User: My target is ApaG, a Co2+/Mg2+ efflux protein from Oceanospirillum: MTELTSPTTPEQPENVADLIAVSVEPRFIKAESSADKAQHVFSYRVTIKNGHASTVQVLGRYWKITDGNGSEEEVSGKGVVGEQPVIPSGEQYVYTSGAVFPTPIGFMQGHLELLDVDKGETFKVLVPTFRLAMPSILQ

My starting design is a 66-residue minibinder: RSITAEEFLARLSPERRRQLERIIREAFETGNARSLFENLADFQRRNGIPEQQYFDLGIQLIKAYA

The predicted pose of the binder on its target:
């Protein structure tokens, strides 16, 4: 039996990322893709829900991008498609971006970097690996 | 010699960079009647890029904003 602990534990800063929910919905864009050119275009819609009591701001992102051949690339920088949205407590922000792969399947993983506007401190929110796949290859 | 996305982006004014960012963002959100690559080609033409570079630079620009 472990030692009984107080119900109050400081929430900051170790727990801040757990209060931000990130989900990603990828879609294949056939009209912009060409297998003959090894060009598979996807959009992916990212939803960022702020469950924190503070207002947060998205500062940037980092992605590790892996194609179907195992080739890796990294992308990082300020903003999400040029925006650094401010998300008040209890609200969400949705954006859509794109990726191009030489293969009909690929993977992305990484993190968003956010600012706790009230405390002036930054933190990272992990985005677990998600798959981008041409629907026909899933059969 | 072909310009890279890094070199091209470095030459853009803040206003023109915002225009590019809007093109990319809207193409993936709304499904406009014009294609993503057509809109990128128009942007590249207005910013002095030779036509034979449109496809390769367009791909690099999409990747830069992933």

Where does it sit?

Expert: Its helices cover target strands carrying Val41, Ser97, Gly98 and Val100, plus the loop from Val81 to Glu83. Every structure and outcome here is a prediction, not a measurement.

User: Binder Phe28 touches target Val41, Ser43 and Thr96 through Gly98, Ser35 grazes target Glu32, and Thr30 makes no lasting contact. Is Phe28Leu/Thr30Ser/Ser35Ala predicted to strengthen the hold?

Expert: Yes, predicted binding strengthens, making this variant the reference for later mutations. Leu28 keeps target Ser43, Ser97 and Gly98, while binder Ala33, Phe37 and Phe55 gain target Lys30, Val41 and Glu32, respectively. The smaller leucine may let its neighbours settle closer, though no mutation is isolated.

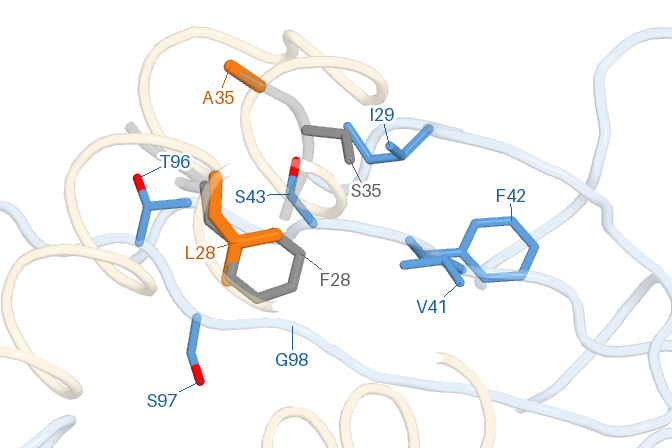
Phe28Leu/Ser35Ala near target Val41 and Ser97, with old side chains gray, new ones orange and target residues blue. Only one of the repeated predictions is pictured each time, with dashes for its possible hydrogen bonds; some don't hold up in repeat predictions, and the text doesn't count them.

User: Binder Ile24 grazes target Val81, Leu28 meets target Ser43, Ser97 and Gly98, and Ala33 touches target Lys30. Characterise the modelled effect of Ile24Thr/Leu28Met/Ala33Ile.

Expert: Very unfavourable: predicted binding suffers badly. Met28 trades target Ser43 for Thr96, Ile33 moves to target Glu32, and binder Phe37 leaves target Val41. Bulk at 33 may displace the third helix.

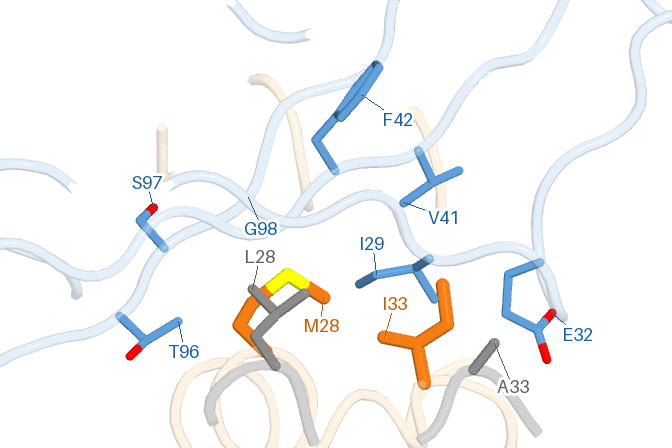
Leu28Met/Ala33Ile near target Glu32, Thr96 and Ser97.

User: Binder Leu36 brushes target Val41, and Phe37 rests against it. Does Leu36Met/Phe37Pro lose predicted affinity?

Expert: Yes, computed affinity falls. Neither new residue holds a target contact. Proline removes the aromatic ring and probably disturbs the helix.

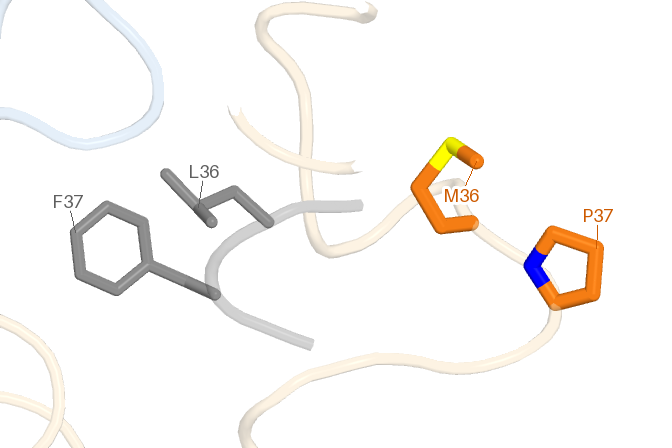
Leu36Met/Phe37Pro, with the old binder laid onto the new pose.

User: I'm considering ordering Leu28Ile/Phe55Leu. Binder Leu28 lies against target Ser43, Ser97 and Gly98, and Phe55 against target Glu32, Ser34 and Gln39. Is expected binding better or worse?

Expert: Far worse; predicted binding drops sharply. Ile28 keeps its partners and adds target Thr96, but Leu55 loses contact. Position 55 may need a ring's reach.

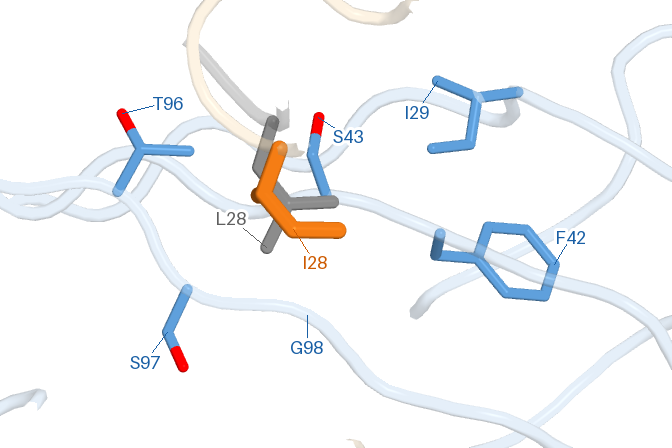
Leu28Ile near target Ser43 and Thr96 through Gly98.

User: Binder Glu21 touches target Val81 and Gly82, Ile59 touches target Gln39 and Val100, and Ala64's backbone hydrogen-bonds to target Arg61. Would Glu21Tyr/Ile59Leu/Ala64Leu be a step backward?

Expert: Yes, modelled binding worsens greatly. The variant cannot be placed reliably, so contacts cannot identify the cause.

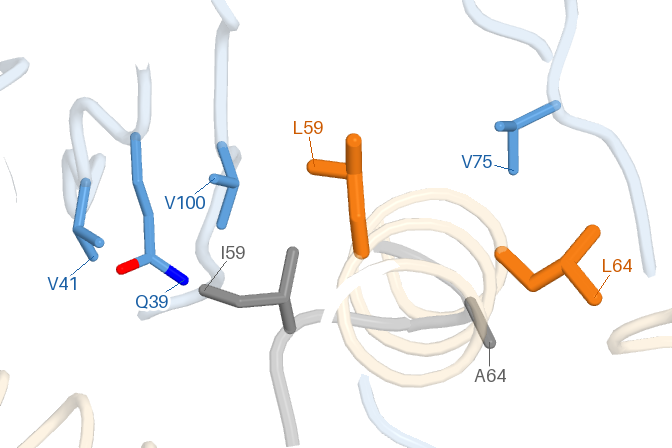
Ile59Leu/Ala64Leu near target Gln39, Val75 and Val100.

User: Binder Leu28 covers target Ser97 and Gly98, Ala33 meets target Lys30, and Ala66 contacts target Arg61 and Val75. Does Leu28Arg/Ala33Val/Ala66Gln tighten the predicted hold?

Expert: No, predicted binding is much weaker, with no dependable pose. Burying arginine's charge where leucine sits is one possible cost.

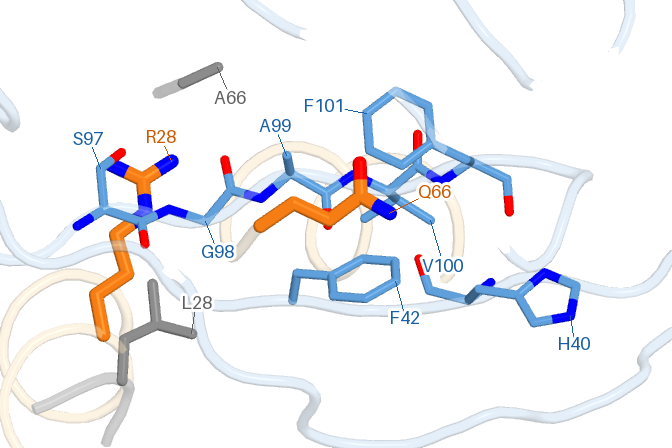
Leu28Arg/Ala66Gln laid onto the reference pose, near target Ser97 through Phe101.

User: Binder Glu21 rests on target Val81 and Gly82, and Phe55 on target Glu32, Ser34 and Gln39. How would you characterise Glu21Arg/Phe55Ile?

Expert: Strongly unfavourable for computed binding, and the binder's placement becomes uncertain. Either the charge reversal or the missing ring could be responsible.

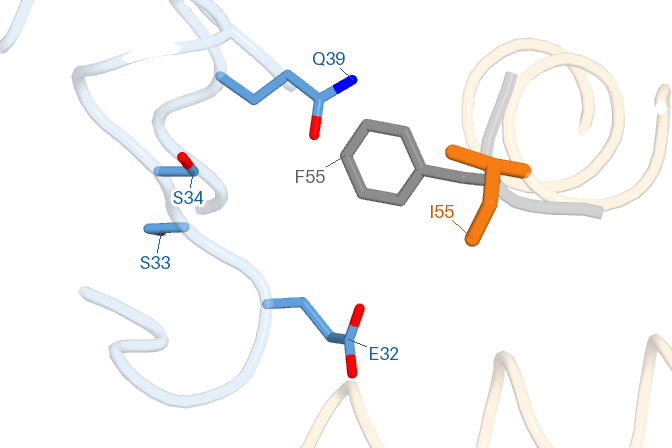
Phe55Ile near target Glu32, Ser34 and Gln39.

User: Binder Leu28 touches target Ser43, Ser97 and Gly98, and Ala33 touches target Lys30. Does Leu28Phe/Ala33Leu cost predicted affinity?

Expert: Yes, modelled affinity declines. Phe28 exchanges target Ser43 for Thr96, Leu33 meets target Ile29 and Glu32, and binder Phe37 loses target Val41. This resembles the variant carrying Met28 and Ile33, suggesting that bulk here shifts the binder.

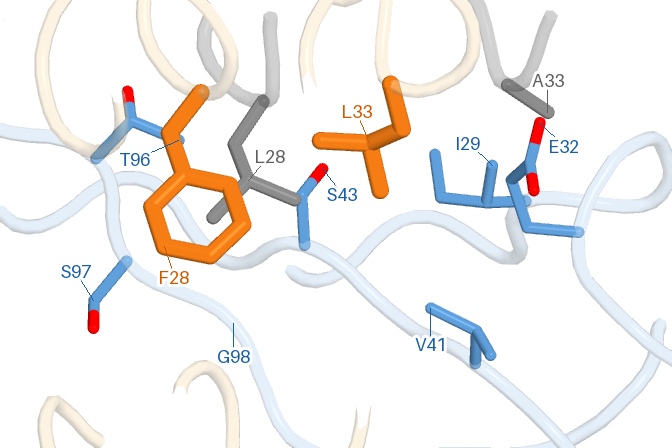
Leu28Phe/Ala33Leu near target Ile29, Glu32 and Thr96.

User: Binder Tyr65 and Ala66 touch target Val81 and Val75, and their backbones hydrogen-bond to target Ser97 and Arg61, respectively. Is Tyr65Leu/Ala66Val a better or worse one to order?

Expert: Much worse; expected binding drops steeply. Leu65 only grazes target Val81, Val66 shifts to target Ser97 and Gly98, and binder Ala64 loses its bond to target Arg61. The binder's tail appears to slip out of register.

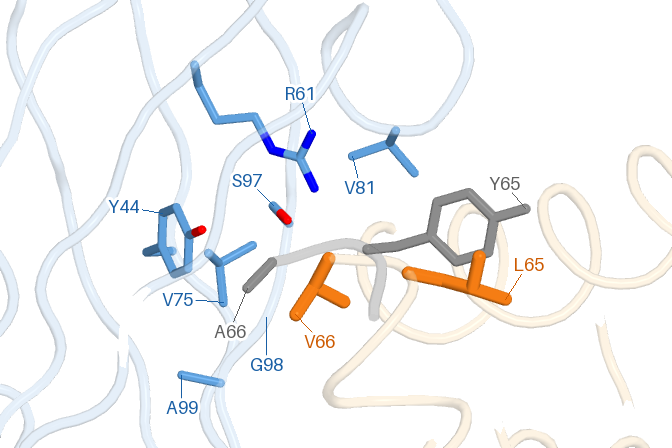
Tyr65Leu/Ala66Val near target Arg61, Val81 and Ser97.

User: Binder Arg25 hydrogen-bonds to target Val81's backbone and forms a salt bridge with target Glu83. Ala33 touches target Lys30, and Ile59 target Gln39 and Val100. Would Arg25Val/Ala33Met/Ile59His be a setback?

Expert: Yes, predicted binding worsens severely, and no trustworthy pose emerges. Valine cannot supply arginine's polar bonds, though the other mutations may also contribute.

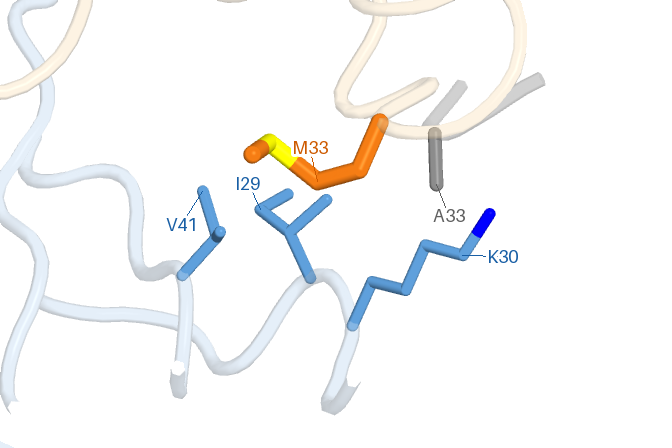
Ala33Met laid onto the reference pose, near target Ile29, Lys30 and Val41.

User: Binder Glu21 meets target Val81 and Gly82, Leu28 covers target Ser97 and Gly98, and Asp56 has no regular target partner. Does Glu21Arg/Leu28Ala/Asp56Phe strengthen modelled binding?

Expert: No, modelled binding gets far weaker, without a reliable placement. Alanine may leave a gap over the strand, but Glu21Arg also appears in an earlier steep decline.

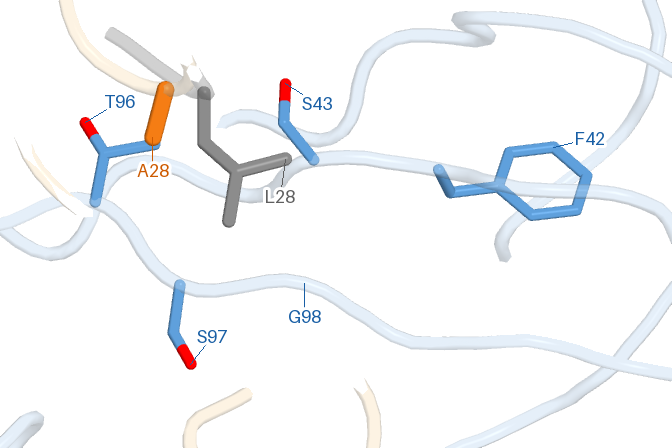
Leu28Ala laid onto the reference pose, near target Ser43, Ser97 and Gly98.

User: Binder Phe55 and Ile59 share target Gln39, Ile59 also touches target Val100, and Ala66 contacts target Arg61 and Val75. Characterise Phe55Asn/Ile59Val/Ala66Leu.

Expert: Highly unfavourable: predicted binding suffers, and the pose is unresolved. Shrinking residues 55 and 59 plausibly removes nonpolar packing, while Leu66 may crowd the tail.

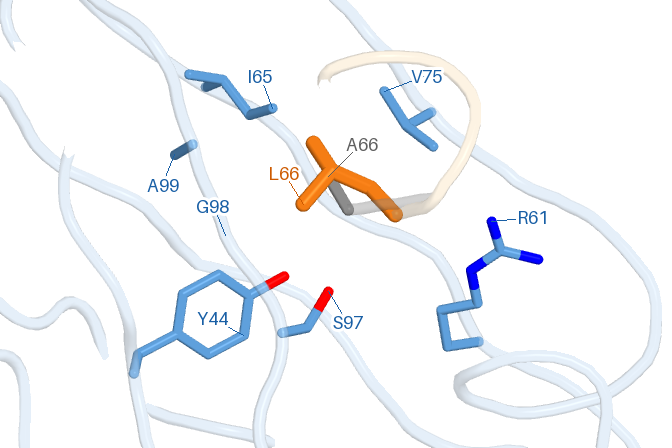
Ala66Leu near target Tyr44, Arg61 and Val75.

User: Binder Phe55 touches target Glu32, Ser34 and Gln39, and Ile59 target Gln39 and Val100. Is Phe55Trp/Ile59Glu expected to lose affinity?

Expert: Yes, the predicted loss is large. Yet Trp55 adds target Ser33 and Lys37, and Glu59 hydrogen-bonds to target Gln39, so the contacts don't explain it. Holding a charge against nonpolar target Val100 may be costly.

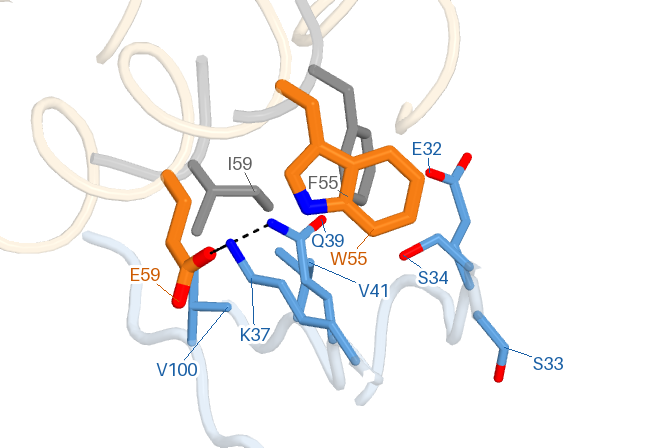
Phe55Trp/Ile59Glu near target Lys37, Gln39 and Val100.

User: Binder Leu28 and Ile62 share target Gly98, Ile62 and Lys63 share target Val100, and Lys63 pairs with target Glu73. If I order Leu28Ser/Ile62Tyr/Lys63Val, should I expect better or worse binding?

Expert: Far worse; computed binding plunges, with no convincing pose. Valine cannot keep the salt bridge, and serine and tyrosine may fit the strand poorly.

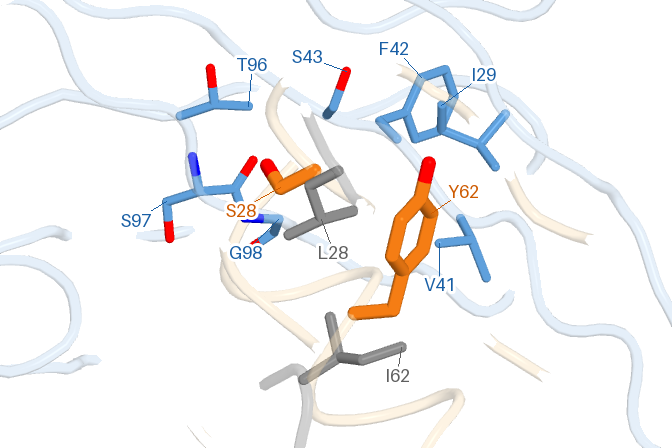
Leu28Ser/Ile62Tyr laid onto the reference pose, near target Val41, Ser43 and Gly98.

User: Binder Ile24 brushes target Val81, and Phe55 meets target Glu32, Ser34 and Gln39. Would Ile24Leu/Phe55Tyr be a step backward?

Expert: No, it is a predicted step forward and becomes the reference. Leu24 still brushes target Val81, and Tyr55 keeps target Glu32 and Gln39. Binder Glu29 gains a salt bridge to target Arg45 and a hydrogen bond to target Thr96. Tyrosine's hydroxyl may suit this polar patch, or Leu24 may adjust the second helix; their effects cannot be separated.

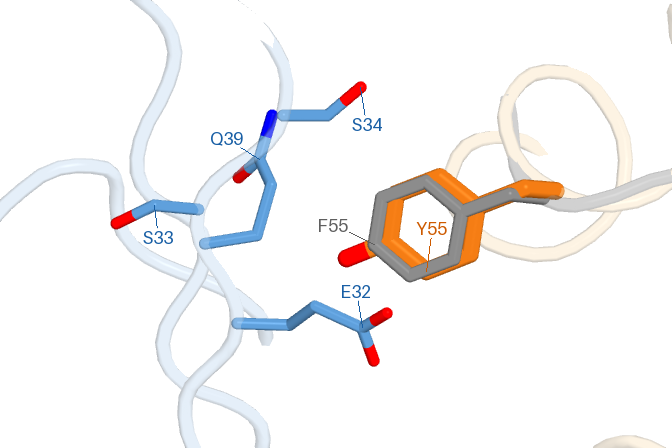
Phe55Tyr near target Glu32, Ser34 and Gln39.

User: Binder Ala33 touches target Lys30, while binder Asp42 and Glu51 lack stable target contacts. Does Ala33Phe/Asp42Glu/Glu51Pro strengthen the predicted hold?

Expert: No, predicted binding weakens. Phe33 moves to target Glu32, binder Leu28 trades target Gly98 for Thr96, and binder Glu29 loses its salt bridge. Bulk at 33 again seems disruptive, though proline could also strain the fourth helix.

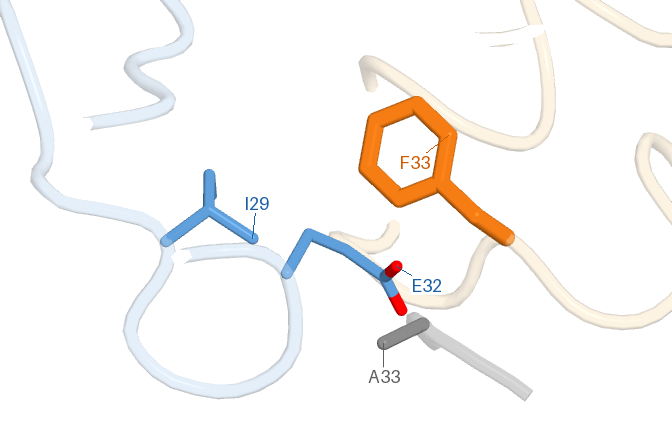
Ala33Phe near target Ile29 and Glu32, with the old binder laid onto the new pose.

User: Which design comes out best?

Expert: The one carrying Ile24Leu/Phe28Leu/Thr30Ser/Ser35Ala/Phe55Tyr, which has a confidently modelled interface and is predicted to bind far better than the start: RSITAEEFLARLSPERRRQLERILREALESGNARALFENLADFQRRNGIPEQQYYDLGIQLIKAYA

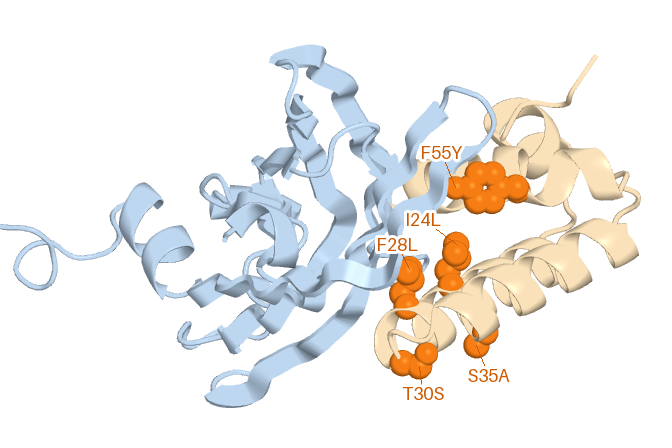
The final complex, with the target pale blue, the binder pale orange and side chains differing from the start as orange spheres.

User: What does this target want from a binder?

Expert: The predictions favor medium-sized nonpolar side chains at binder positions 28, 59 and 62, over the target strand from Ser97 to Val100. They favor a small Ala33 beside target Lys30, Phe37 on target Val41, and tyrosine or phenylalanine at 55 against target Glu32 and Gln39.

Around that core, binder Arg25, Glu29 and Lys63 pair with target Glu83, Arg45 and Glu73, respectively. The binder's tail, Ala64 through Ala66, offers backbone hydrogen bonds to target Arg61 and Ser97.

Because the mutations come in groups, these preferences are inferences. The predictions favor avoiding bulk at 33, charge at 28 or 59, a nonaromatic residue at 55, proline within the contacting helices, and larger replacements for the tail's alanines.